Fitting a nanobody to a phosphopantetheine binding protein

The surface in question is a mostly helical face of a phosphopantetheine binding protein from Streptomycetaceae, where exposed leucine, methionine and valine side chains lie among charged and polar ones. Every structure and binding outcome here is predicted by computer, and none is measured at the bench.

Target sequence: MRSDDFGALVAEQLAAMLDELGGPALSPAEILGDERTRNRDLTELGLGSLDWMRLAVRIGNETGLELPQSALVDQGSRTVAGWARALAAVAEPGAPAR

Starting nanobody: QVQLVESGGGLVQAGGSLRLSCAASGFTDSIELMAWFRRAPGKEREFVAAIYDRSGRAFYTDSVKGRFTISRDHAKNTVSLQMNSLRPEDTAVYYCAALARDLGSGSNRLKDYWGQGTRVTVSA

The predicted pose of the binder on its target:
Amino acid sequence: MRSDDFGALVAEQLAAMLDELGGPALSPAEILGDERTRNRDLTELGLGSLDWMRLAVRIGNETGLELPQSALVDQGSRTVAGWARALAAVAEPGAPAR
Amino acid sequence: QVQLVESGGGLVQAGGSLRLSCAASGFTDSIELMAWFRRAPGKEREFVAAIYDRSGRAFYTDSVKGRFTISRDHAKNTVSLQMNSLRPEDTAVYYCAALARDLGSGSNRLKDYWGQGTRVTVSA
């Protein structure tokens, strides 16, 4: 599964959560179509203290994959783009890094 | 009634150790993740450590890796944080948190629950 496919999944889950929280009205297409938005820390997009962990758990429930610690805590990795890359890497652990 | 209650906070000298505990009550088997957060004076609450309930996999913020250990006891329905090699910058109110399914909603919705916090003071 390619990172583009995971990018759409992450953006869809983020948009749904923002709607539930009453946060910024961002569609999946707006999230995916804007490089700055894809690369912003999720806390800057309206997710609070536990919200981004809730997003990670939802994604885990949808995919059967768990995001690695680096994707959850490293500066610059807790983003739509960063999570899409991390999920793609975890989904194909035997595949050569190319 | 769902409740998280922290204990084990206190005053300790730098280099010392402390073990925090959080008792979860009123949760059946609905918890998906438990975590510790902390708030230092004048700062926002920040992530410290978390543990997935299903896999048992734990995650830590960089500043505590190698010093703190989160653990989960399903039989007692507790989560603990063993804090070793404490530093003055670890001084904060520590909060237990849980992500759990809302059993009353009839959906797969996750809800966050927070304890009241326990104070840890690390003196130089």

Numbering runs sequentially along each chain, and residues belong to the nanobody unless marked as the target's. At the outset, CDR3 covers target L50, M53 and R54, CDR1 meets target V57, and CDR2 reaches target E66, Q69 and L72. Framework residues F37, F47 and W114 add aromatic contacts.

Does A98W/D112L, in CDR3, leave binding intact?

Result: No, it severely impairs predicted binding. D112 lies against target L50 and forms a salt bridge with target R54, while A98 only grazes that leucine. The variant cannot be placed reliably on the target. Lost charge pairing and added bulk are both plausible causes.

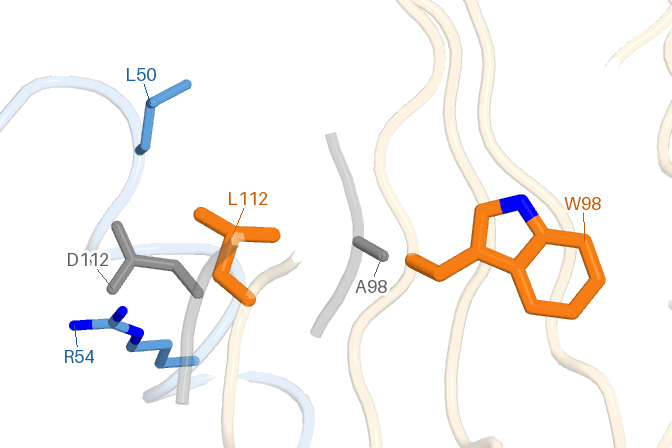
A98W/D112L is shown near target L50 and R54, with old side chains gray, new ones orange and target residues blue. Throughout, dashed lines are the polar contacts of just the one model drawn; the text counts only contacts that most of the models share.

So if I introduce E32Q/Y52F, does binding go down?

Result: No, predicted binding goes up, and both mutations carry forward. In CDR1, Q32 keeps its contact with target V57 and adds a hydrogen bond to target N61. In CDR2, F52 retains tyrosine's contact with target E66 and also reaches target V57 and L72. Shedding a charge and a hydroxyl may suit this hydrophobic patch, though the two effects cannot be separated.

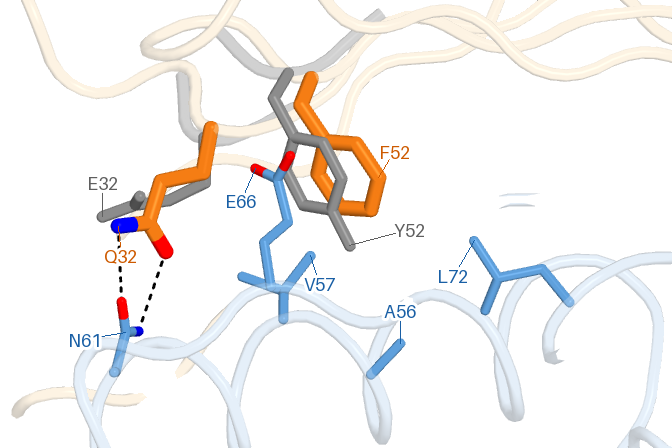
E32Q/Y52F is shown with target A56, V57, N61, E66 and L72.

Please excuse the basic question, but what does A97I/L99W do to affinity for the target?

Result: It sharply reduces predicted affinity. In CDR3, W99 meets target L50, M53 and R54 just as leucine does, while I97 finds no lasting partner. L33 loses target M53 and D112 loses target L50, suggesting that the extra bulk disturbs the surrounding fit.

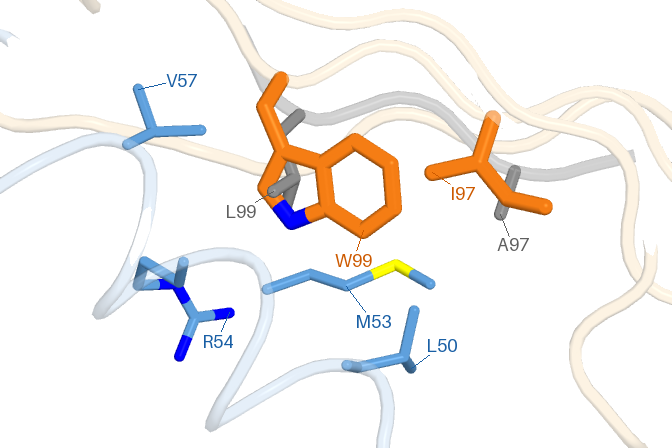
A97I/L99W is shown with target L50, M53, R54 and V57.

Does Q32V/L110D leave binding intact?

Result: No, it impairs modelled binding. V32 still touches target V57 but cannot hydrogen-bond to target N61. In CDR3, D110 gives up leucine's contacts with target R54 and V57. Aspartate might seem a natural partner for that arginine, yet no steady pairing appears.

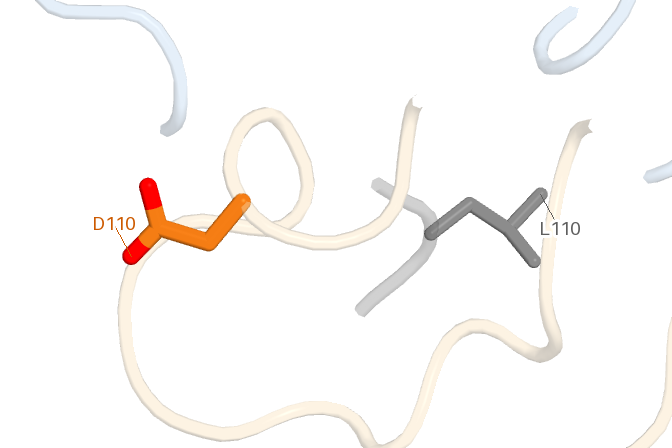
L110D is shown with the old binder laid onto the new pose, and no target residue near enough to draw.

If I introduce F59L/L110I, does binding go down?

Result: No, predicted binding holds about steady, and the best design so far stands. In CDR2, L59 keeps target W52, M53 and L72 but lets go of target Q69 and V73. I110 retains target R54 and V57, adding a backbone hydrogen bond to the arginine. Both positions stay hydrophobic, which may explain the tolerance.

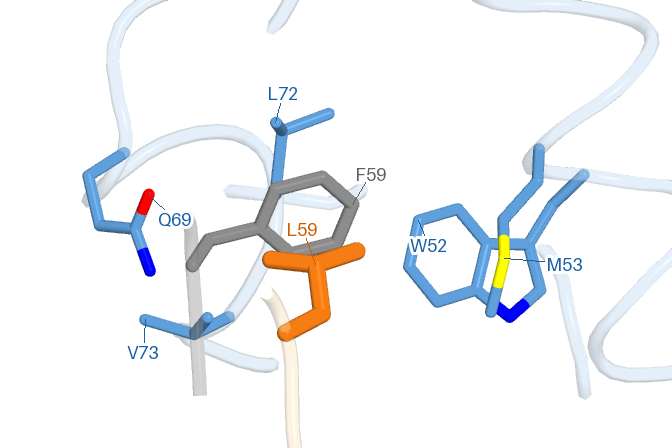
F59L is shown with target W52, M53, Q69, L72 and V73.

What does A50I/F52E, in CDR2, do to affinity?

Result: It greatly reduces predicted affinity, and no dependable bound arrangement emerges. Glutamate would put a negative charge where F52 meets target V57, L72 and the acidic E66. Isoleucine may also crowd target M53, which A50 just brushes.

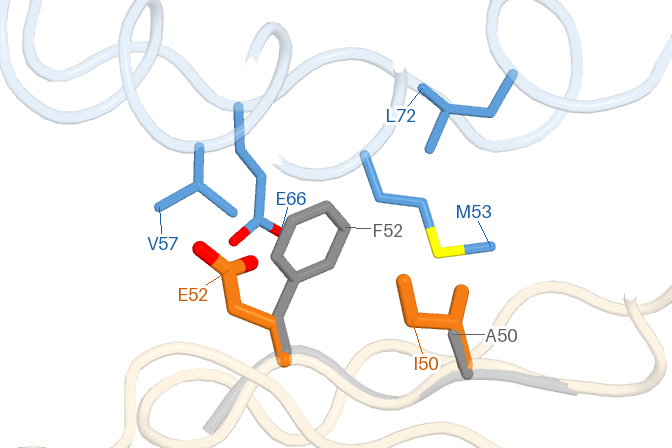
A50I/F52E is laid onto the earlier design's pose beside target M53, V57, E66 and L72.

Does A58I/D112E leave binding intact?

Result: No, computed binding weakens. In CDR2, position 58 goes from a glancing contact with target Q69 to a backbone hydrogen bond. However, E112 stays on target L50 without the salt bridge to target R54, and F52 loses target E66. These losses may outweigh the gain.

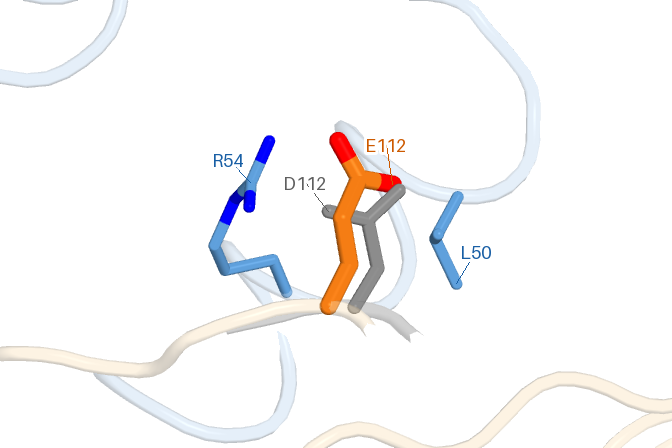
D112E is shown with target L50 and R54.

So if I introduce F59A/N108Y, does binding go down?

Result: Yes, predicted binding drops steeply. F59 spans target W52, M53, Q69, L72 and V73, whereas alanine reaches only the glutamine. Position 108 in CDR3 has no stable contact before or after, so uncovering that hydrophobic patch is the likelier cause.

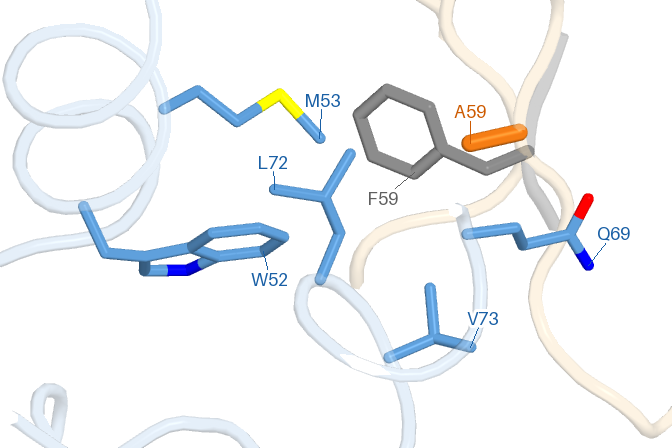
F59A is shown with target W52, M53, Q69, L72 and V73.

What does A50L/F59P do to affinity?

Result: It reduces expected affinity by a wide margin. L50 makes fuller contact with target M53 than alanine does, but P59 keeps only target Q69 and L72. Proline also lacks a backbone hydrogen bond donor and may distort the strand.

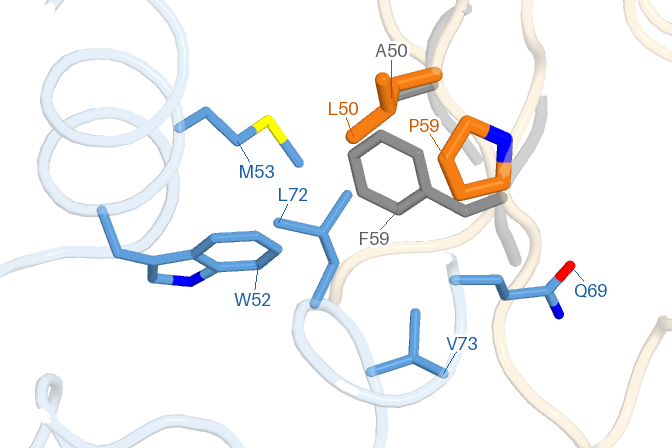
A50L/F59P is shown with target W52, M53, Q69, L72 and V73.

Does R109Y/D112E, in CDR3, leave binding intact?

Result: Yes, and predicted binding improves, so both mutations are kept. Y109 lightly brushes target E20 and R58, where arginine has no regular contact. This time E112 preserves the salt bridge to target R54 along with its contact on target L50, despite the nearby negative charge of target D51. The L110 backbone also gains a hydrogen bond to target R54. The value of E112 seems to depend on the mutation accompanying it.

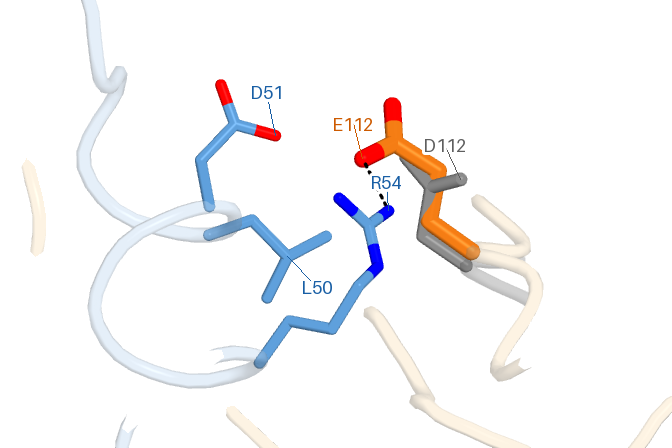
D112E is shown with target L50, D51 and R54.

If I now introduce L33I/A50W, does binding go down?

Result: Yes, modelled binding drops heavily, leaving no trustworthy picture of the complex. In the best design so far, L33 of CDR1 rests on target M53 and V57, and A50 already meets that methionine. Tryptophan probably lacks room, though reshaping position 33 could contribute.

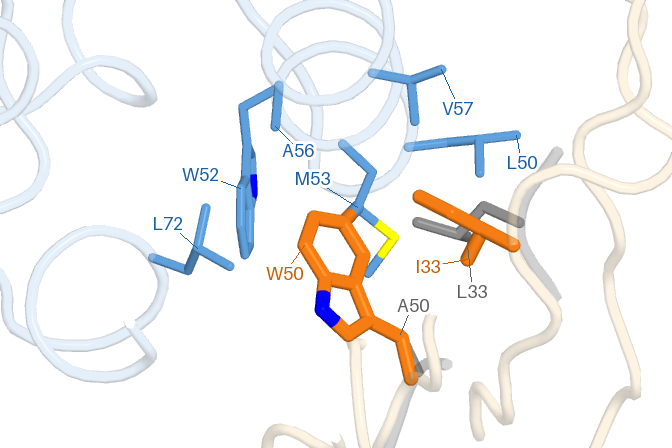
L33I/A50W is shown with target L50, W52, M53, A56, V57 and L72.

What does R57S/L110Y do to affinity?

Result: It leaves predicted affinity essentially alone, and the variant is not adopted. In CDR2, R57 makes a salt bridge to target E66 and a hydrogen bond to the backbone of target L67, while serine offers just a hydrogen bond to the glutamate. Y110 keeps target R54 and V57, reaches target R58 and hydrogen-bonds to target N61, but its backbone bond to target R54 is gone.

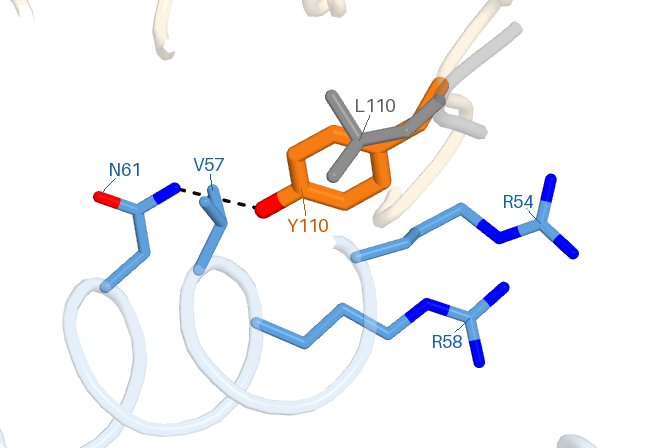
L110Y is shown with target R54, V57, R58 and N61.

Does Q32T/F59H leave binding intact?

Result: No, predicted binding suffers badly, and the variant's placement is too uncertain to read contacts from. Threonine may be too short for glutamine's hydrogen bond to target N61, and histidine too polar for the patch around target W52, M53 and L72.

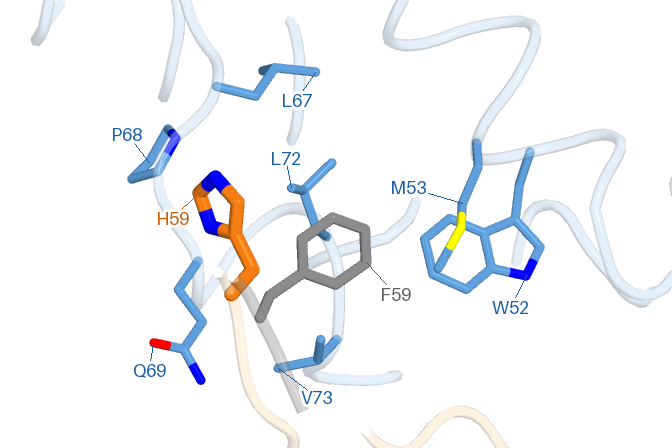
F59H is shown with target residues including W52, M53, Q69, L72 and V73.

So if I introduce F59W/A97M, does binding go down?

Result: Yes, computed binding drops a long way. W59 covers phenylalanine's patch except for target Q69, and M97 sits more fully against target L50 than alanine does. Meanwhile F37, F52 and E112 lose target S49, V57 and L50, respectively, as though the larger side chains were wedging the surfaces apart.

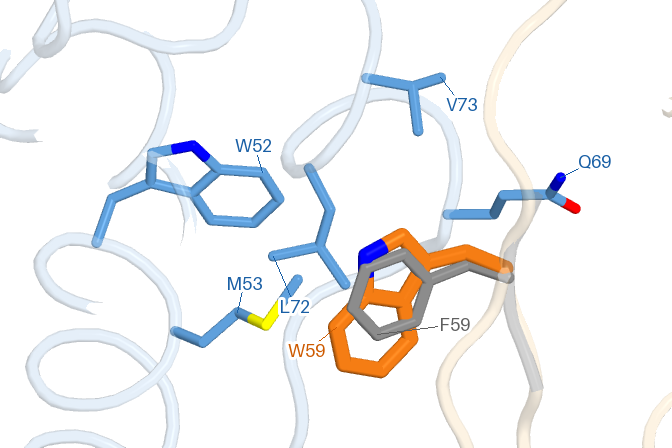
F59W is shown with target W52, M53, Q69, L72 and V73.

What does R54N/R57W, in CDR2, do to affinity?

Result: It strongly reduces predicted affinity. N54 loses arginine's faint contacts with target G60, N61 and E66. W57 lies against target E66 and Q69 without the former salt bridge or hydrogen bond. A large ring may be a poor match for this polar edge.

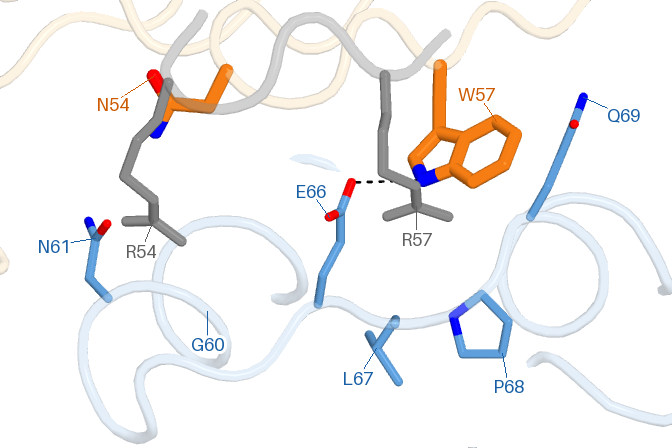
R54N/R57W is shown with target G60, N61 and E66 through Q69.

Does T28I/R57S leave binding intact?

Result: Yes, and predicted binding improves, making this the best design so far. S57 again replaces arginine's links to target E66 and L67 with a hydrogen bond to the glutamate, and L110 loses its backbone bond to target R54. Position 28 in CDR1 has no persistent target contact either way. The contacts do not explain the gain.

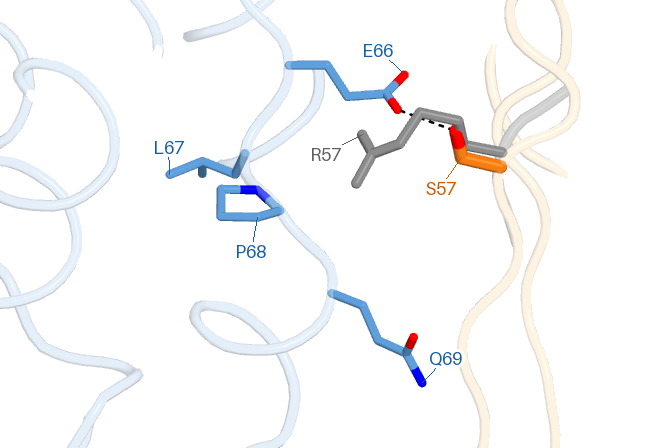
R57S is shown with target E66, L67, P68 and Q69.

If I introduce S57K/A58S, does binding go down?

Result: Yes, expected binding drops. K57 turns the hydrogen bond with target E66 into a salt bridge, while S58, like alanine, only skims target Q69. The contacts give no clear reason, though an exposed salt bridge often gains little over contact with water.

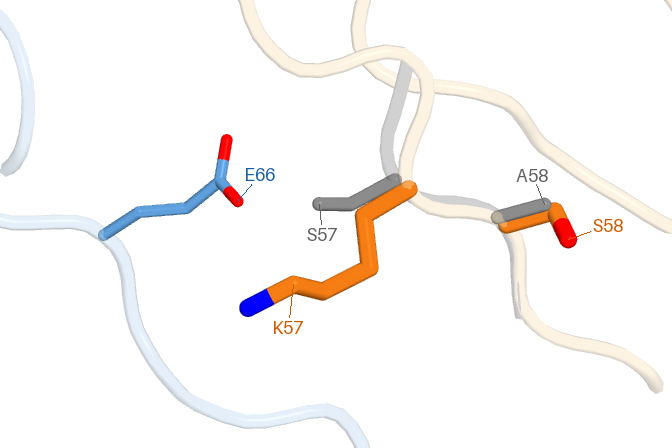
S57K/A58S is shown with target E66.

What does F59W/E112D do to affinity?

Result: It reduces modelled affinity. D112 keeps target L50 and the salt bridge to target R54, and no longer sits close to target D51. W59 again misses target Q69, and S57 loses its hydrogen bond to target E66. Tryptophan is the stronger suspect, although it is never tested alone.

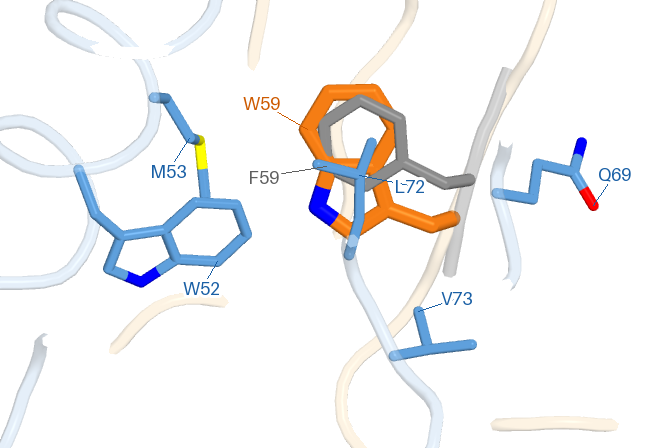
F59W is shown beside target W52, M53, Q69, L72 and V73.

Does S55P/E112A leave binding intact?

Result: No, it greatly impairs predicted binding. In CDR2, P55 touches target E66 but lacks serine's hydrogen bond to it. A112 touches target L50 but cannot pair with target R54. Removing polar links at both ends of the site probably accounts for the loss.

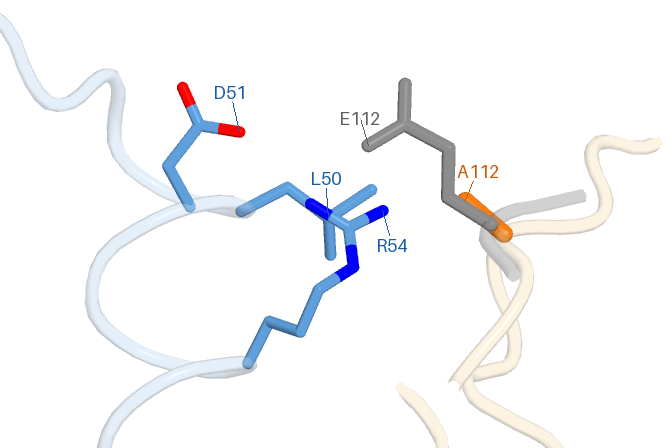
E112A is shown with target L50, D51 and R54.

The best design overall carries T28I/E32Q/Y52F/R57S/R109Y/D112E. It is predicted to bind far better than the starting nanobody, and its interface is modelled with confidence.

Final sequence: QVQLVESGGGLVQAGGSLRLSCAASGFIDSIQLMAWFRRAPGKEREFVAAIFDRSGSAFYTDSVKGRFTISRDHAKNTVSLQMNSLRPEDTAVYYCAALARDLGSGSNYLKEYWGQGTRVTVSA

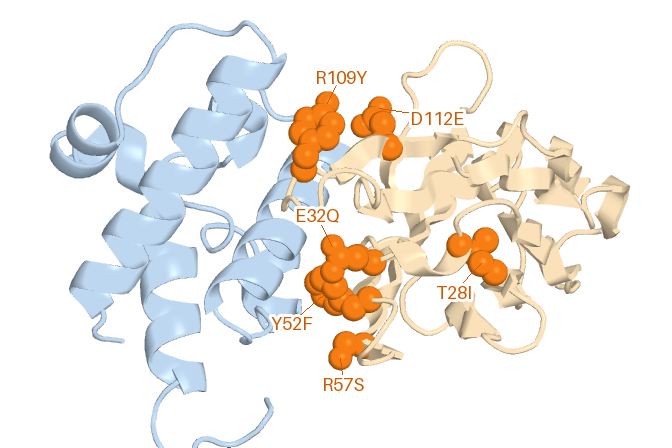
The whole final complex is shown with the target pale blue, the binder pale orange and the side chains that differ from the start as orange spheres.

What, then, does this target want? Because the mutations come in pairs, lessons about single positions are inferences. The predictions favor a snug hydrophobic center, with L33, F37, F47, F52, F59, L99, L110 and W114 covering target L50, M53, V57, L72 and their neighbors. Phenylalanine suits position 59, where leucine also appears tolerable, and position 110 accepts leucine, isoleucine or tyrosine. Alanine remains the preferred choice at 50, 97 and 98.

Around that center, the predictions favor well-placed polar groups: the amides of Q32 and N108 for target N61, small hydroxyls at 55 and 57 for target E66, and an acid at 112 that reaches target R54. They argue against extra bulk at 50 or 97 through 99, negative charge at 52 or 110, tryptophan at 57, a tiny, polar or oversized residue or proline at 59, and removing the acid at 112.